A leucine on a loop between two strands is the most distinctive residue of this site on a bacterial transcriptional regulator of the ArsR family. The loop and its strands lie beside a helical surface, and a 65-residue minibinder spans both. All structures and binding outcomes described here are model predictions, and experiments could show something different.

Target sequence: MEERRLDLVAELLRALGHPLRLKILDFLREEERCVCEIIPAVGAEQSVVSKHLAVLRQAGVLEARKEGLRVLYRIRDPAILDLYDLAQDFVARRLGELAELAVGFQKPPKE

Starting binder: GNSFKKYSKEEVAKEFMKKYGVEDNKEFKKEYLKDLEKEFPEGPTEKQLKQLRMEFPFYLKLFLQ

In the starting complex, that leucine, target L69, is surrounded by binder Y32, D35, L36 and E39 from helix 2, F40 from the following loop, and L52 and Y59 from helix 3. Helix 3 also carries F58, which lies between the target's helices and its strand residue V71. Each round changes the running best, initially the starting binder, and only improvements are carried forward.

In round 1, Y32Q makes predicted binding weaker. The helix 2 tyrosine rests against target L69, whereas glutamine only grazes it. The aromatic ring probably offers the leucine a broader nonpolar surface than an amide can.

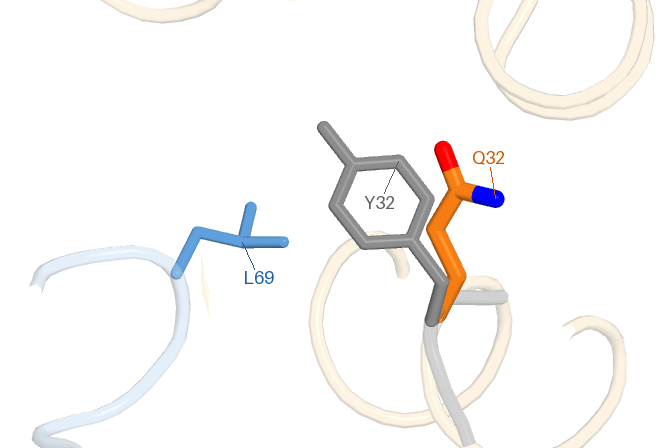
Y32Q beside target L69, with the old side chain in gray, the new one in orange and the target in blue. Dashes in these pictures mark polar contacts in a single prediction; some don't hold up in repeat predictions, and the text doesn't count them.

In round 2, F58I greatly weakens modelled binding. The phenylalanine contacts target V35, I39, Q46, S50, L53 and V71, while the isoleucine variant cannot be placed reliably. A shorter side chain that branches near the backbone may be unable to reach into this pocket.

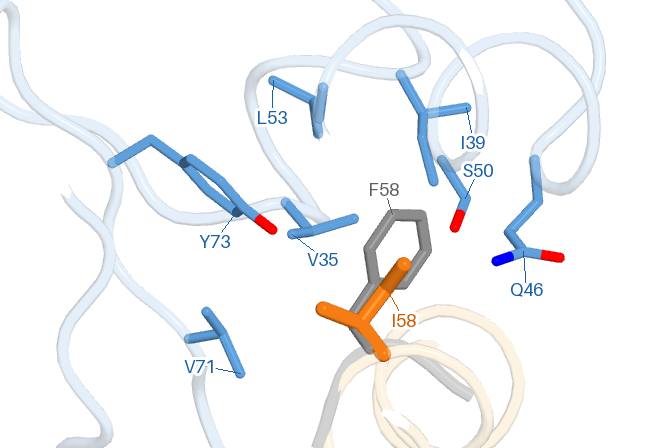
F58I among target V35, I39, Q46, S50, L53, V71 and Y73.

The binder bearing M54Y, in round 3, is predicted to engage the target less tightly than the running best does. The helix 3 methionine lies against target C36 and I39. Tyrosine keeps I39 and adds packing and a backbone hydrogen bond with target Q46, but leaves C36. The flexible thioether seems to fit this nonpolar patch better than a rigid ring.

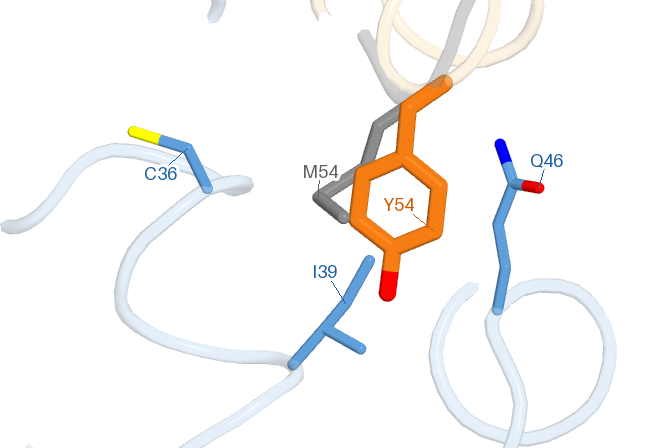
M54Y with target C36, I39 and Q46.

In round 4, S3P/E55N is computed to be favorable for binding. Binder position 3, in a loop, makes no lasting target contact before or after. On helix 3, E55 hydrogen-bonds to the backbone of target C36, whereas N55 bonds to the backbone of target V71, and both lean on target R70. The short, neutral amide plausibly suits the strand's backbone, although this round alone cannot separate the changes. Both are carried forward.

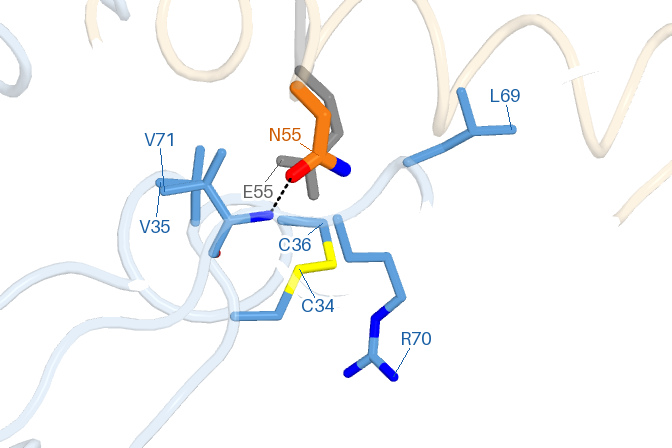
E55N with target C36, R70, V71 and their neighbors.

Where L52P is made, in round 5, predicted affinity drops sharply. The helix 3 leucine contacts target L69, and the proline variant has no dependable bound arrangement. Proline lacks a backbone amide hydrogen, so it may distort the helix as well as remove nonpolar surface.

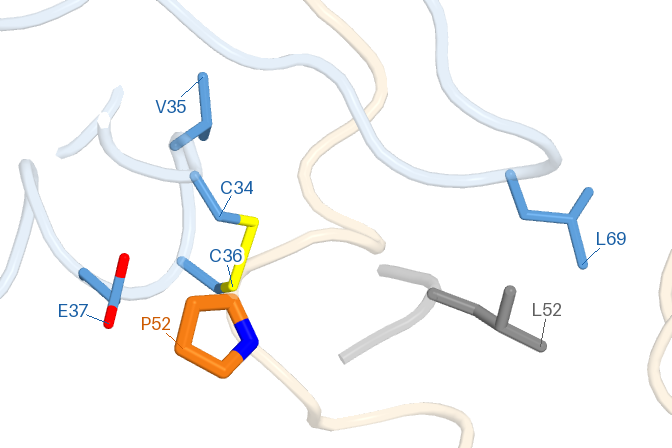
L52P laid onto the earlier design's pose, near target C34, V35, C36, E37 and L69.

In round 6, F58K makes little difference to predicted binding. Lysine retains the phenylalanine's contacts with target V35, S50, V71 and Y73, gives up I39, Q46 and L53, and hydrogen-bonds to the side chain and backbone of S50. Binder R53 and M54 also gain contacts with target Q46. Unlike isoleucine, lysine may be long enough to span the pocket, with new polar bonds offsetting lost packing. The running best keeps F58.

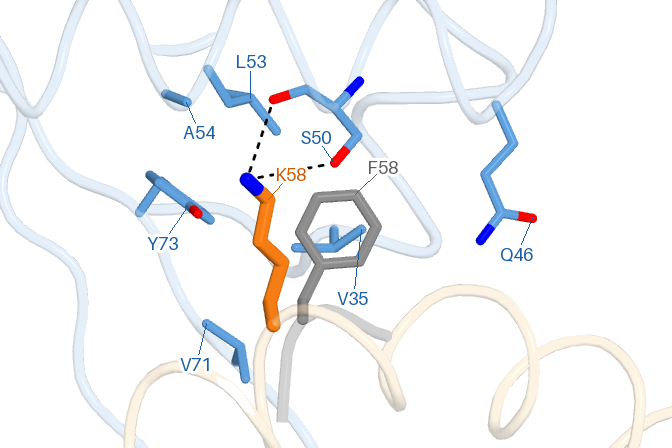
F58K with target V35, S50, V71, Y73 and nearby residues.

In round 7, E39R/N55Q severely weakens computed binding. Beforehand, binder E39 touches target L69 and binder N55 bonds to the backbone of target V71; afterward, the binder's placement is uncertain. Arginine could be repelled by target R70, and glutamine could be too long for the backbone bond, but neither change is tested alone.

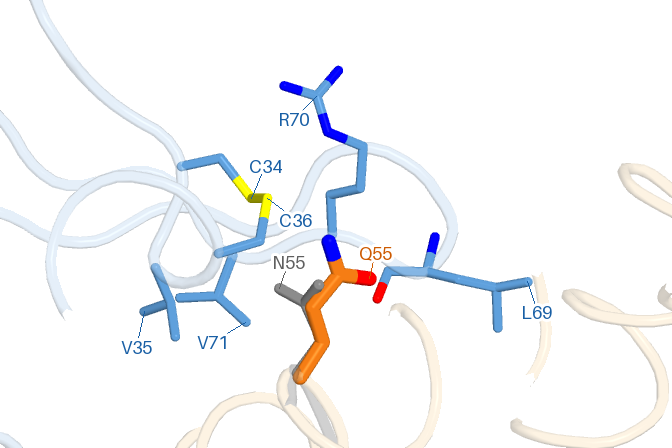
N55Q laid onto the earlier design's pose, near target C36, L69, R70 and V71.

The binder bearing R53A, in round 8, is expected to engage the target about as tightly as the running best does. Both residues merely brush target Q46 from helix 3, suggesting that the arginine's length and charge contribute little. R53 stays.

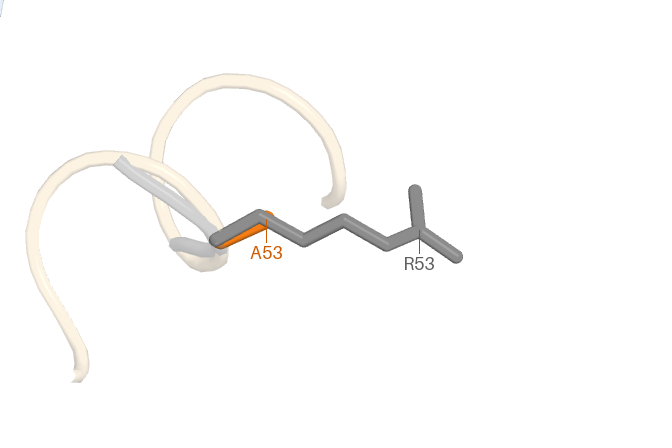
R53A, with no target residue close enough to be drawn.

In round 9, P57Y/L62Q is unfavorable for modelled binding. On helix 3, P57 hardly reaches target Q46, while Y57 rests on target S50. Binder L62 covers target strand residues A64, R65, K66 and V71; glutamine keeps only V71 and hydrogen-bonds to target R57. Binder F58 also loses target I39. Reduced nonpolar packing is a plausible cause, though the cost cannot be assigned to either change.

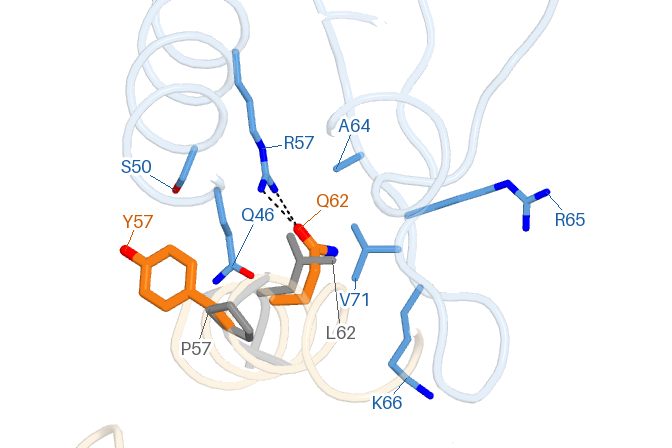
P57Y/L62Q with target Q46, S50, R57, A64, R65, K66 and V71.

Where E39K is made, in round 10, predicted affinity slips. Both side chains lie against target L69, so the contacts do not explain the loss. A positive charge may be unwelcome near target K66 and R70.

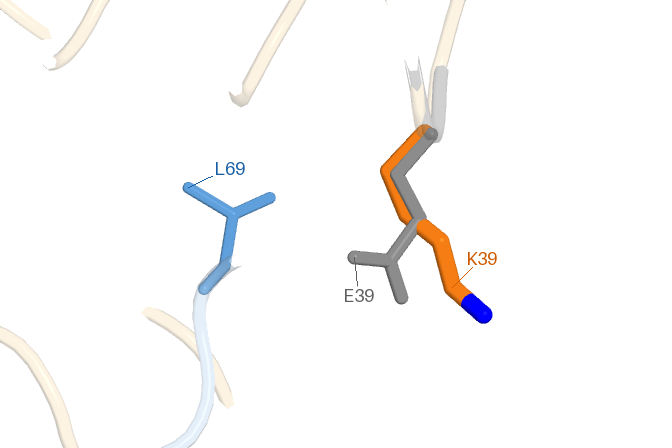
E39K beside target L69.

In round 11, D35W/Q51L makes computed binding far weaker. Binder D35 forms a salt bridge with target K66 and touches L69, while Q51, on binder helix 3, only skims target C36. The variant yields no trustworthy pose. Replacing the charged partner of K66 with a bulky ring could be responsible, but the leucine may contribute too.

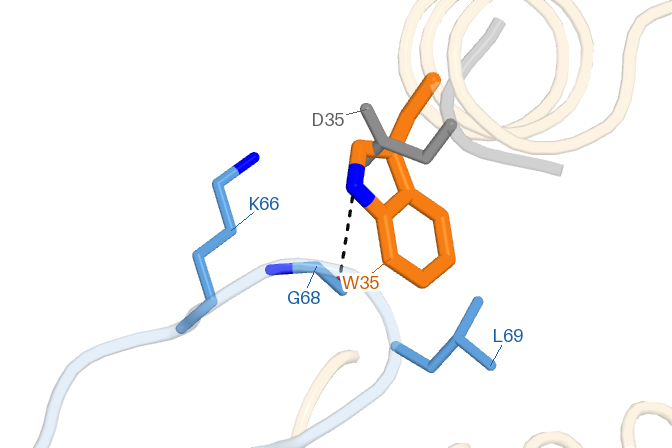
D35W with target K66, G68 and L69.

In round 12, D35F greatly weakens predicted binding. The aspartate's salt bridge to target K66 is no longer possible, and the complex again cannot be modelled with confidence. An aromatic residue here is thus enough for a large loss, which suggests that the position calls for a small, acidic side chain.

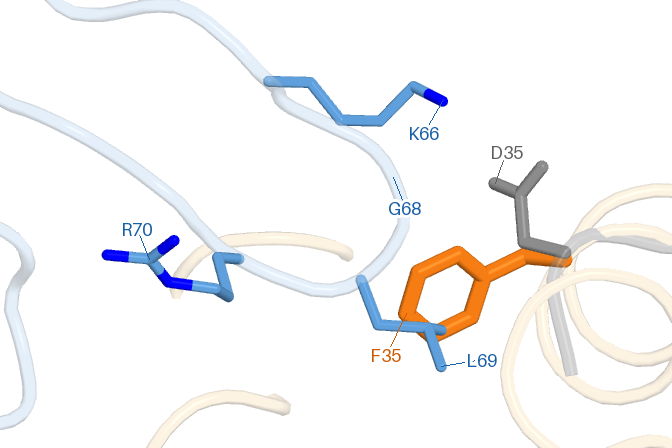
D35F laid onto the earlier design's pose, near target K66, G68, L69 and R70.

The binder bearing Q51M, in round 13, is predicted to engage the target more tightly than the running best does. Glutamine makes only glancing contact with target C36, whereas methionine settles against target R70. Its flexible, nonpolar chain probably complements the hydrocarbon portion of the arginine. Q51M joins S3P/E55N in the running best.

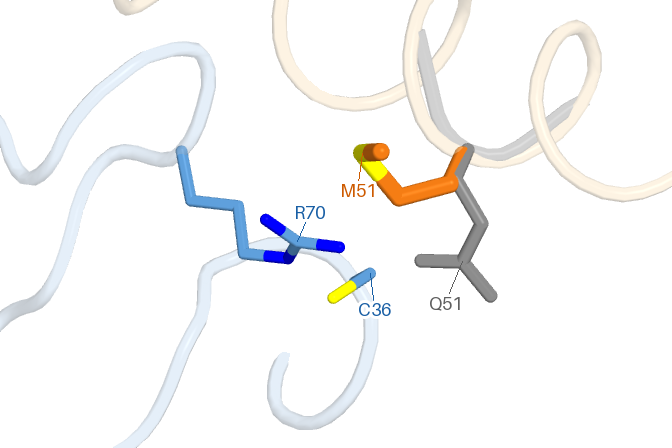
Q51M with target C36 and R70.

In round 14, M51W/K61M is strongly unfavorable for computed binding. Tryptophan keeps target R70 and adds C36 and L69, while binder position 61, on helix 3, remains marginal to the interface. Although other contacts appear, binder N55 loses both target R70 and its bond to V71, and binder F58 loses target Y73. The large ring may crowd N55 out of place, but the effect of K61M is not separated.

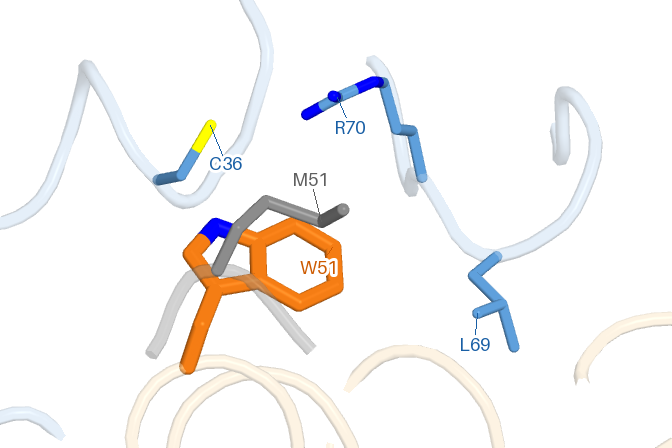
M51W with target C36, L69 and R70.

Where L52F/M54H is made, in round 15, modelled affinity falls steeply. Phenylalanine keeps target L69 and reaches R70, which binder M51 and N55 no longer contact. Binder M54 covers target C36, I39 and P40, but histidine retains only I39. Crowding around R70, poorer coverage of the nonpolar patch, or both could account for the result.

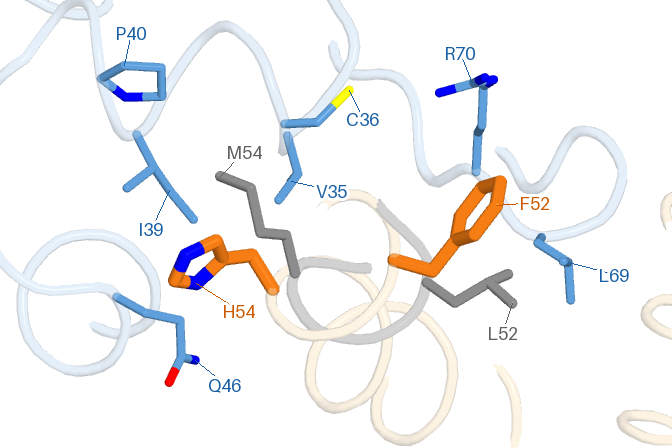
L52F/M54H with target C36, I39, P40, L69, R70 and their neighbors.

In round 16, F40V makes predicted binding much weaker. The phenylalanine reaches target L69 from a binder loop, and with valine no well-defined complex emerges. Valine is probably too short to complete the enclosure around the leucine.

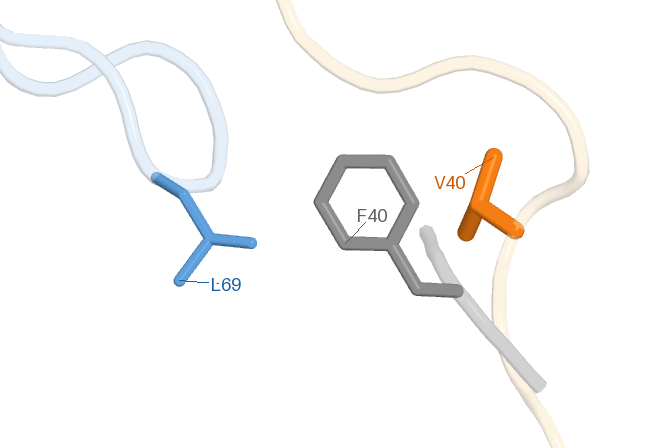
F40V laid onto the earlier design's pose, beside target L69.

In round 17, L36Y weakens computed binding. Both residues contact target L69, but binder E39 trades its packing on that leucine for a hydrogen bond to its backbone. New polar links, from binder E31 to target K66 and binder K61 to target S50, do not compensate. The larger ring may disturb the fit around L69.

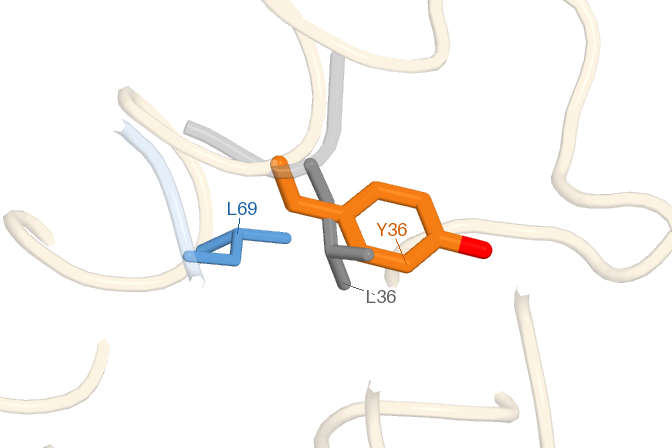
L36Y beside target L69.

The binder bearing M51A/N55M, in round 18, is expected to engage the target less tightly than the running best does. Alanine gives up the contact with target R70. Binder M55 touches target V35, C36, R70 and V71, but its side chain cannot make the asparagine's hydrogen bond, and binder F58 loses target Y73. The broader packing apparently fails to repay these losses, though each change's share is unknown.

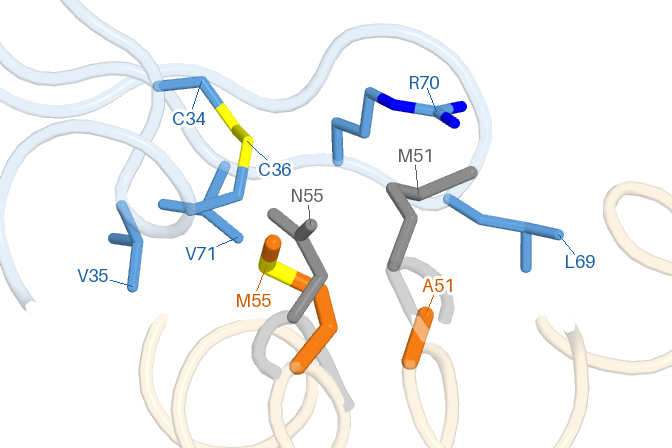
M51A/N55M with target V35, C36, R70, V71 and nearby residues.

In round 19, P3S has essentially no effect on predicted binding. Neither residue holds a contact with the target. A salt bridge from binder E31 to target K66 appears, as it does in several weaker variants, without evident benefit. This reversion points to E55N as the source of the gain in round 4. P3 is retained.

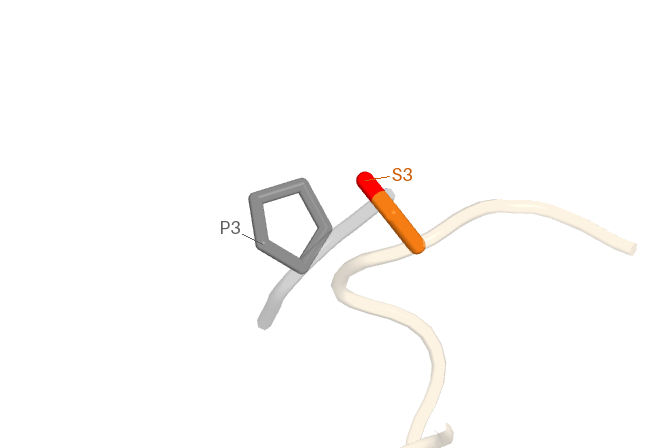
P3S, with no target residue close enough to be drawn.

The overall best design carries S3P/Q51M/E55N. It is predicted to bind far better than the starting binder, and its interface is modelled with confidence.

Final binder: GNPFKKYSKEEVAKEFMKKYGVEDNKEFKKEYLKDLEKEFPEGPTEKQLKMLRMNFPFYLKLFLQ

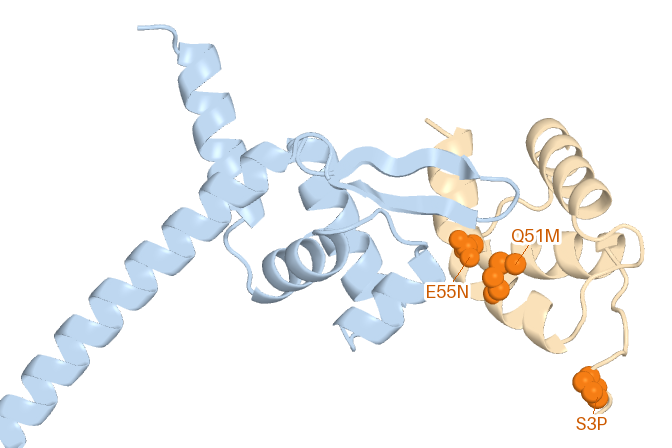
The final complex, with the target in pale blue, the binder in pale orange and the side chains changed by S3P/Q51M/E55N as orange spheres.

The predictions favor a binder that encloses target L69 in closely fitted nonpolar side chains: aromatic rings at binder positions 32 and 40 and leucines at 36 and 52, joined by the untested Y59. Because target K66 and R70 flank that loop, acidic residues suit binder positions 35 and 39, and both form salt bridges in the final model. Along binder helix 3, the preferred residues are methionine at 51 against target R70, methionine at 54 over target C36, I39 and P40, and asparagine at 55 for the backbone of target V71. Binder position 58 appears to need reach, supplied about equally by phenylalanine or lysine, and leucine at 62 probably helps by covering the target's strands. Binder positions 3 and 53 tolerate the substitutions tried.

On the binder, the predictions argue against proline at 52, short branched residues at 40 or 58, glutamine at 32, an aromatic ring at 35, positive charge at 39, and tyrosine at 36 or 54. Large rings at 51 or 52 are also suspect, although they are tested only in pairs of changes. Added bulk seems to be a poor trade when it displaces the packing on target R70 or the hydrogen bond to target V71.